Changing a nanobody against a Methanolinea DUF3887 protein

Our target is a DUF3887 domain-containing protein from Methanolinea sp. SDB, possibly just one domain of it. Its sequence: MIAFADPVTDNLMQGFSENNYTLYSRDFSVQMREGLDESVFEENRAMILSKIGPYVSRGDPVVTESGEYLIVRYPGEFVQEKDVEIRVVFRKGDDSHQVYGLWFNSPKLRS

The binder is a nanobody, which starts as: DVQLQASGGGSVQAGGSLRLSCVASQNIFNIFKLGWYRQVPGSQRERVALIFYHRTEYAGSVEGRFTISRDNAKNSIYLQMNNLKPEDSAVYYCRARDPFSYWGQGTQVTVSS

Backbone model:
Amino acid sequence: MIAFADPVTDNLMQGFSENNYTLYSRDFSVQMREGLDESVFEENRAMILSKIGPYVSRGDPVVTESGEYLIVRYPGEFVQEKDVEIRVVFRKGDDSHQVYGLWFNSPKLRS
Amino acid sequence: DVQLQASGGGSVQAGGSLRLSCVASQNIFNIFKLGWYRQVPGSQRERVALIFYHRTEYAGSVEGRFTISRDNAKNSIYLQMNNLKPEDSAVYYCRARDPFSYWGQGTQVTVSS
């Protein structure tokens, strides 16, 4: 059961929308926070906004297992691209529900 | 499906330097986990270096001698290898995680005493 993933994802997307790193990184693992620090967040957010615009909404996720990780994959809508996949990575059995990975994937973002 | 092309391998004497390059087929700005691995025949691939944006990690055997770096403008990662030792001889592979794994072709490094 991954009921926790939706609130975690909604929170980080709110942080993205508000340009609020503290909120965005609330559930990051230590490794995530050290790598995707505030300056990286600012740079990546700017790039995402320039390519696909502001975040609008998400649909219901599909979960994929990969080794010790659960990849929760949300269909996302942004103002300039409707078919953006938001991938949020959790560890199996981790009751703290920390985020170990975060990807935004779409044709425009890959270009 | 990220495609990766590694290069820069070769032969060098102990104490020398080499710089490996790995070029991706797509924009990598949002691929947060990238790395270099190496393998000698008969052994499993071992992690050499990882880069998570501003966080780097190194195997103990290479720390202080190897430096991983990332250049998003060139869709590339690099491994600067200094003070090379014969035990560094291996096939080196680059890897990208999105969270799926994609591997480059290997590039041979041979360090002679």

We number both chains sequentially, without an antibody scheme. The site spans two kinds of surface. The target's helices offer acidic E34 and E43, polar N44, and nonpolar M32, V40, M47 and I48. Its strands offer I71, V89, W103 and the positively charged R87. The binder's CDR2 loop faces the helices, CDR3 faces the strands, and CDR1 reaches both.

Every structure and outcome here is computed, and none is measured. Each round changes the best design so far, which we call the reference. Residues belong to the binder unless assigned to the target.

1. The F29L, F52I variant is predicted to be a far weaker binder than the reference. F29 lies against target N44, M47, I48 and L109, while F52 only grazes the target. No reliable pose emerges. Leucine may cover that largely greasy patch less well than a ring, though we can't separate the two changes.

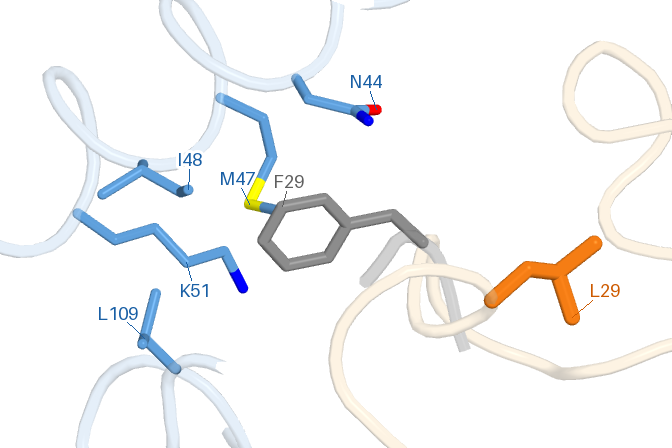
F29L near target N44, M47, I48 and L109, with the old side chain gray, the new one orange and the target blue. Each close-up shows one of several predicted models, with close polar atoms joined by dashes; some don't hold up in repeat predictions, and the text doesn't count them.

2. The N30Q, F52I variant binds worse, according to the prediction. The longer Q30 keeps the hydrogen bond to the backbone of target F104 and adds packing against target W103 and F104. But I52 makes no lasting contact, and N27 loses its backbone bond to target R110, so the local gain apparently falls short.

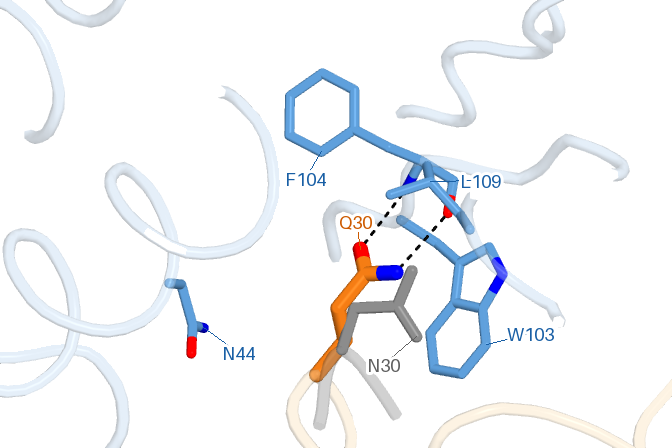
N30Q beside target W103 and F104.

3. When you put F29L and H54S into the binder, predicted affinity falls sharply. H54 hydrogen-bonds to target G35 and D37 and rests on target V40. Serine has much less reach, and the ring at 29 is missing again. Without a dependable pose, either could be responsible.

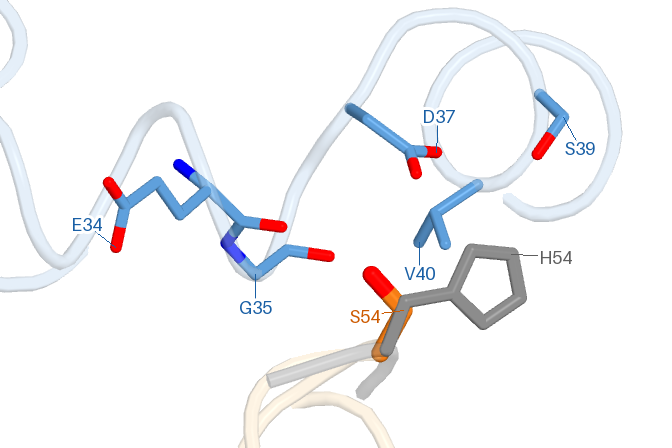
H54S overlaid on the reference pose, near target G35, D37 and V40.

4. With H54R, D98F and F100L, the binder's modelled hold loosens. The pose shifts, and R54 finds target S39 and E43. In CDR3, F98 trades a salt bridge with target R87 for packing around target Y100, and L100 no longer touches that arginine. R55 also loses its salt bridge to target E34. The new contacts seem not to repay the old.

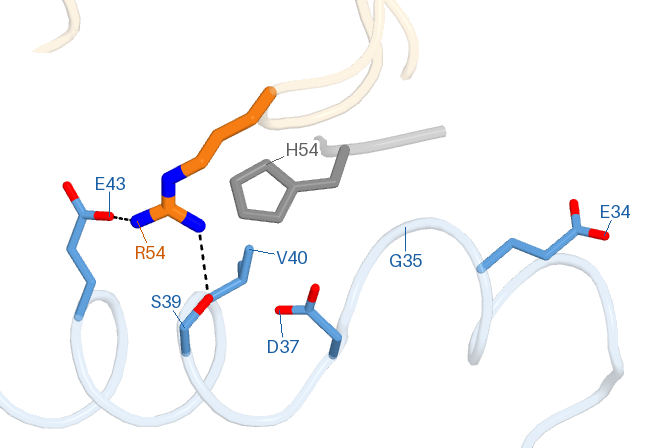
H54R among target D37, S39 and E43.

5. The N27S, F52Y, R55K variant is expected to be a much weaker binder. N27 hydrogen-bonds to the backbone of target R110 and S111, and R55 pairs with target E34. Serine shortens the first, lysine keeps the charge of the second, and tyrosine adds a hydroxyl at 52. No convincing pose remains to show which matters.

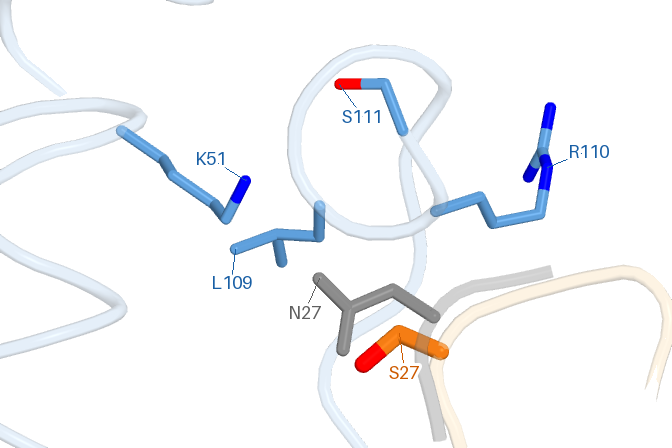
N27S overlaid on the reference pose, near target R110 and S111.

6. The F32L, F52Y, P99L variant is predicted to bind far worse. F32 leans on target M32, and P99 nestles among target I71, R87, V89 and W103. Proline restrains a backbone as leucine cannot, so CDR3 may lose its shape, but with no settled pose that is conjecture.

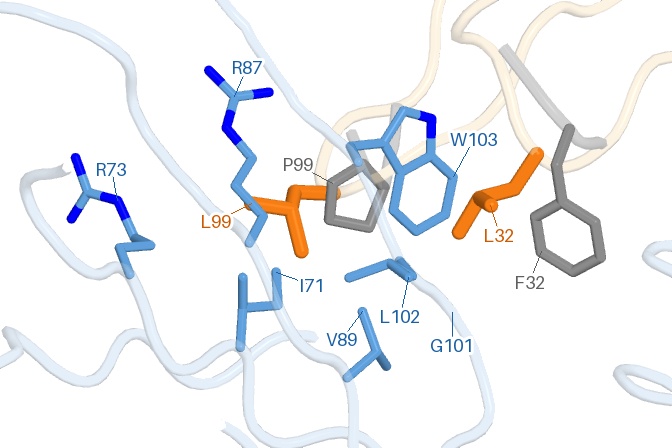
P99L and F32L overlaid on the reference pose, with target I71, R87, V89 and W103.

7. Put in F52M, H54R and D98F, and computed affinity falls. M52 picks up target G35, while R54 leaves target G35 and D37 for target S39. F98 still touches target W103 but cannot pair with target R87, and N27 lets go of the target's tail. As in round 4, losing the acid at 98 is a plausible cost.

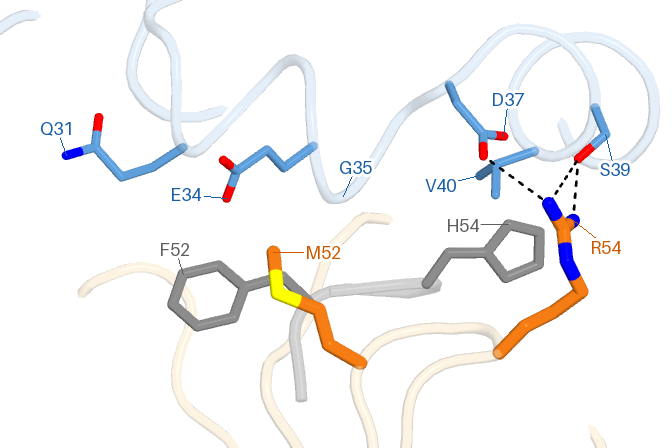
H54R and F52M near target G35, D37 and S39.

8. With N27R, F29W and Y53D, the predicted hold loosens drastically. No pose can be trusted, but each change carries a chemical risk. Arginine brings positive charge near target R110, tryptophan may crowd the patch around target M47, and aspartate puts a charge where Y53 lay against target L36 and V40.

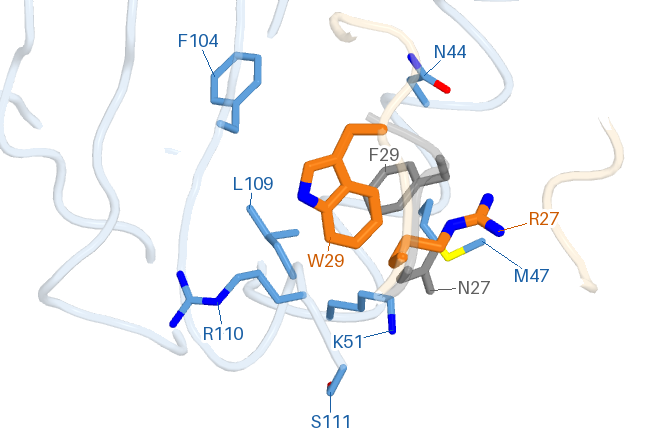
F29W and N27R overlaid on the reference pose, near target M47, L109 and R110.

9. The F29L, N30Q, F32P variant is a far weaker binder in the model, again with no reliable pose. Proline replaces the ring touching target M32 and may distort CDR1. Q30 allowed a pose in round 2, whereas L29 has now accompanied its loss with three different sets of partners.

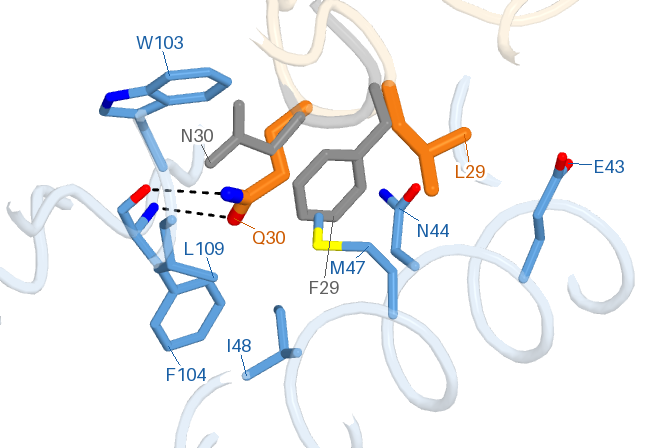
N30Q and F29L with target N44, M47, W103 and F104.

10. The I31T, Y53A, R55Q variant is expected to bind much worse. I31 only brushes target W103, but alanine removes the hydrogen bond from Y53 to target N44, and neutral glutamine cannot form the salt bridge to target E34. The pose is too uncertain to apportion blame.

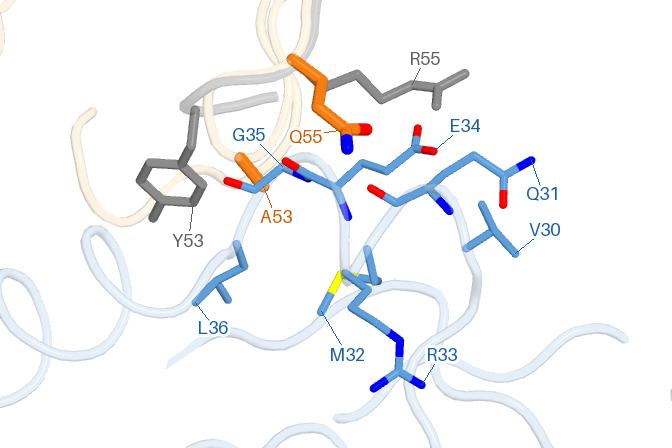
Y53A and R55Q overlaid on the reference pose, near target E34, G35 and L36.

11. When you put in N30Q, I31F and Y53G, predicted affinity rises greatly, and this becomes the reference. Q30 and F31 both pack against target W103, with Q30 still bonded to target F104. G53 gives up the tyrosine's contacts and bonds backbone to backbone with target G35. Nearby, F29 gains a backbone bond to target N44, F32 reaches target L36 and H54 bonds to target S39, although N27 releases target R110 and S111. Glycine may let the loops settle closer, but the credit belongs to the trio.

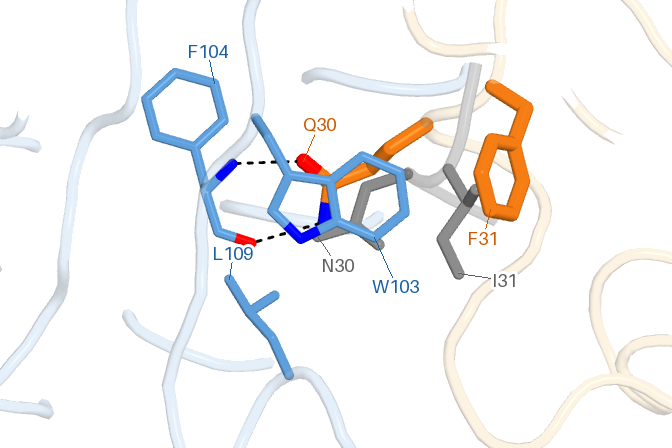
N30Q and I31F beside target W103 and F104.

12. With N27M, Q30R and H54N, the computed hold loosens greatly. M27 loses the bond to the backbone of target L109. R30 abandons target W103 and F104 for target N44 and M47, which F29 leaves as the pose shifts. N54 keeps target S39 but loses target E43. It looks as though arginine displaces a useful anchor.

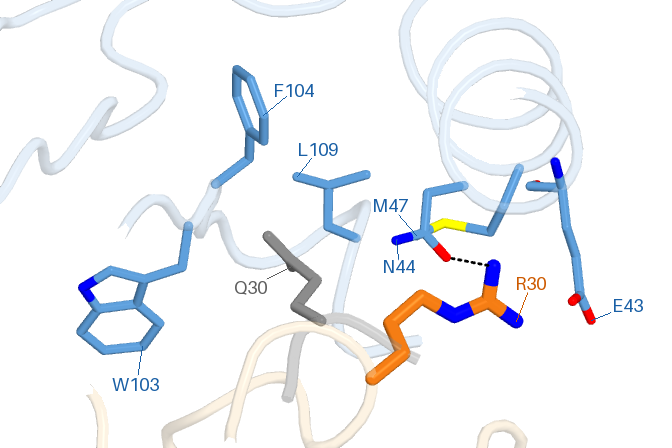
Q30R among target N44, M47, W103 and F104.

13. The F29I, F100Y variant is predicted to be far weaker than the reference. I29 loses target I48 and the backbone bond to target N44. Y100 keeps target I71 and touches target S66 but leaves target Y69, R87 and V89, and the D98 salt bridge breaks. Even one added hydroxyl may be awkward on these strands.

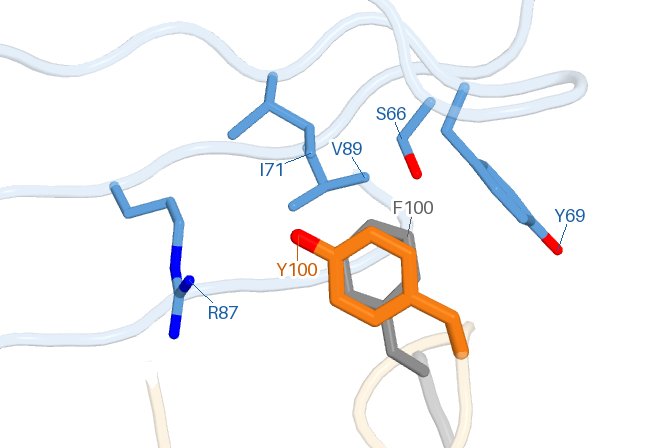
F100Y near target Y69, I71, R87 and V89.

14. The F31I, F52Y, G53A variant binds worse in the prediction. I31 still meets target W103, Y52 still meets target E34, and K33 gains a salt bridge to that glutamate. But A53 loses the backbone bond to target G35, and H54 loses its bond to target S39. Perhaps this close approach leaves little room for even a methyl group.

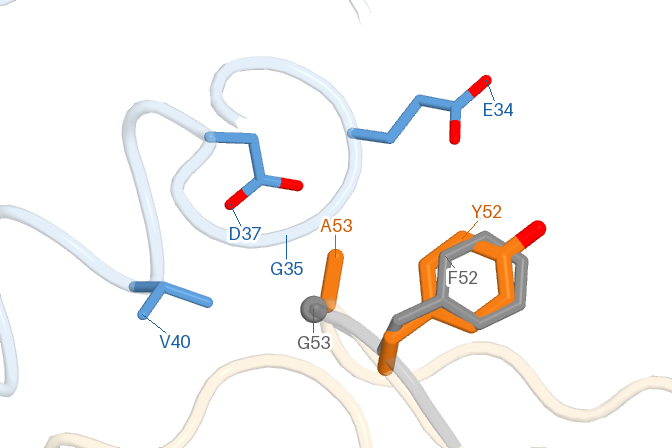
G53A and F52Y near target E34 and G35.

15. Put in N27D, F31Y and F32N, and modelled affinity drops steeply. D27 loses the bond to target L109, plausibly because aspartate's side chain cannot donate one. Y31 stays on target W103, while polar N32 keeps target M32 but leaves target G35 and L36. CDR3 also loses some contact with target R87.

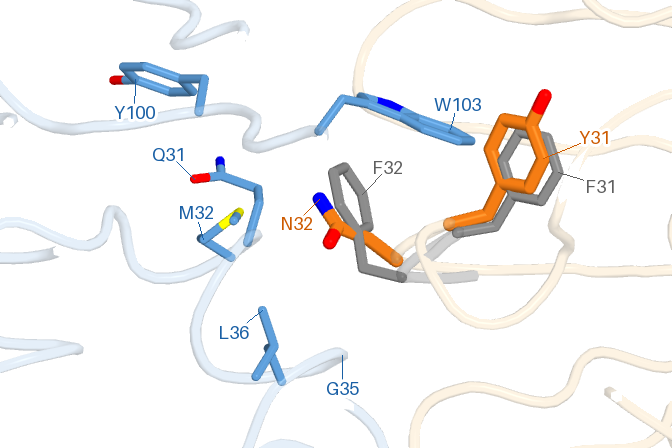
F32N and F31Y near target M32, L36 and W103.

16. With F29H, F32A and F52N, the predicted hold loosens. H29 preserves the contacts with target N44 and M47 but misses target I48. A32 no longer reaches target M32, and N52 only skims target E34. Smaller or more polar side chains seem to leave the helices poorly covered.

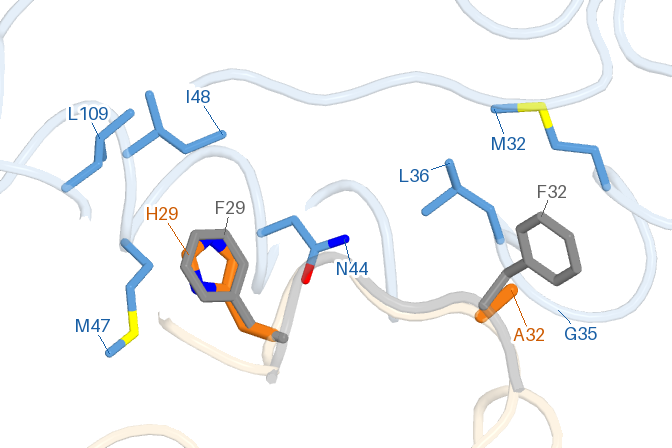
F29H and F32A near target M32, N44, M47 and I48.

17. The F32I, F52K variant is predicted to be a stronger binder, and becomes the reference. I32 gives up target G35 and L36 but keeps a nonpolar contact with target M32. Where F52 merely rested against target E34, K52 forms a salt bridge, and H54 gains packing on target V40. The charge pair is an appealing explanation, though neither change is tested alone.

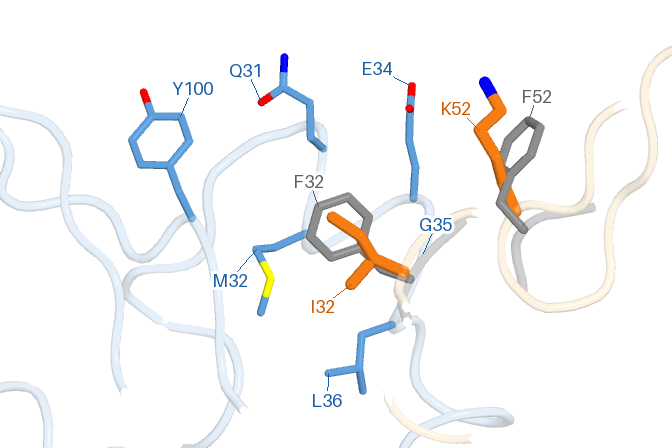
F32I and F52K beside target M32 and E34.

18. The H54L, F100V variant is expected to bind worse. L54 keeps target V40 but cannot make histidine's hydrogen bonds to target S39 and E43. Valine hardly reaches the strands that F100 covered, and D98 loses its salt bridge and backbone bond to target R87. That suggests the ring at 100 helps hold its neighbour in place.

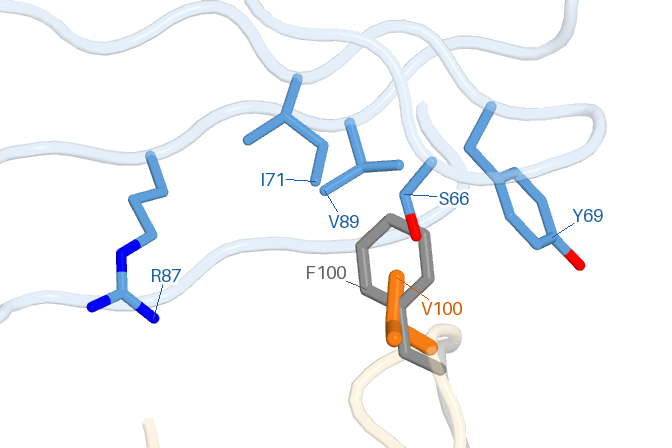
F100V near target Y69, I71, R87 and V89.

The best design overall comes from round 17. It carries N30Q, I31F, F32I, F52K and Y53G, and is predicted to bind far better than the start, with a confidently modelled interface. Its sequence: DVQLQASGGGSVQAGGSLRLSCVASQNIFQFIKLGWYRQVPGSQRERVALIKGHRTEYAGSVEGRFTISRDNAKNSIYLQMNNLKPEDSAVYYCRARDPFSYWGQGTQVTVSS

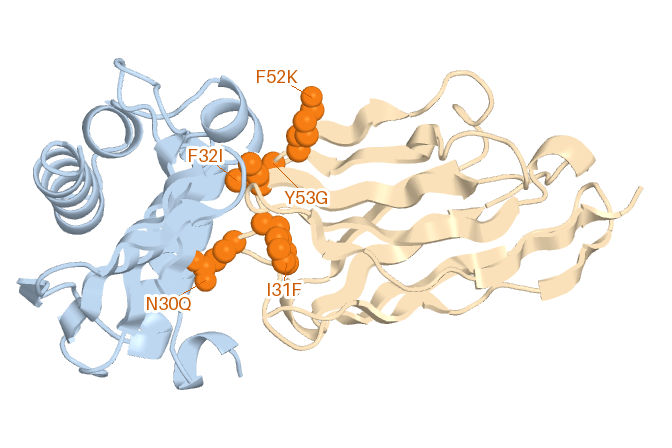
The final complex, with the target pale blue, the binder pale orange and the changed side chains as orange spheres.

So what does this target want? Since changes always come in groups, each preference is an inference. In CDR1, the predictions favor phenylalanine at 29 against target M47 and I48, glutamine at 30 and phenylalanine at 31 against target W103, and a sizeable nonpolar residue at 32 for target M32. N27 and Q30 add hydrogen bonds to the target's backbone.

In CDR2, they favor lysine at 52 opposite target E34, glycine at 53, and histidine at 54 to bond with target S39 and E43. In CDR3, they favor the original trio: D98 paired with target R87, and P99 and F100 spread over the neighbouring strands.

The predictions argue against replacing either ring at 29 or 100, removing the acid at 98, or putting arginine at 30. They also caution against counting on a new contact when it comes at the expense of these anchors.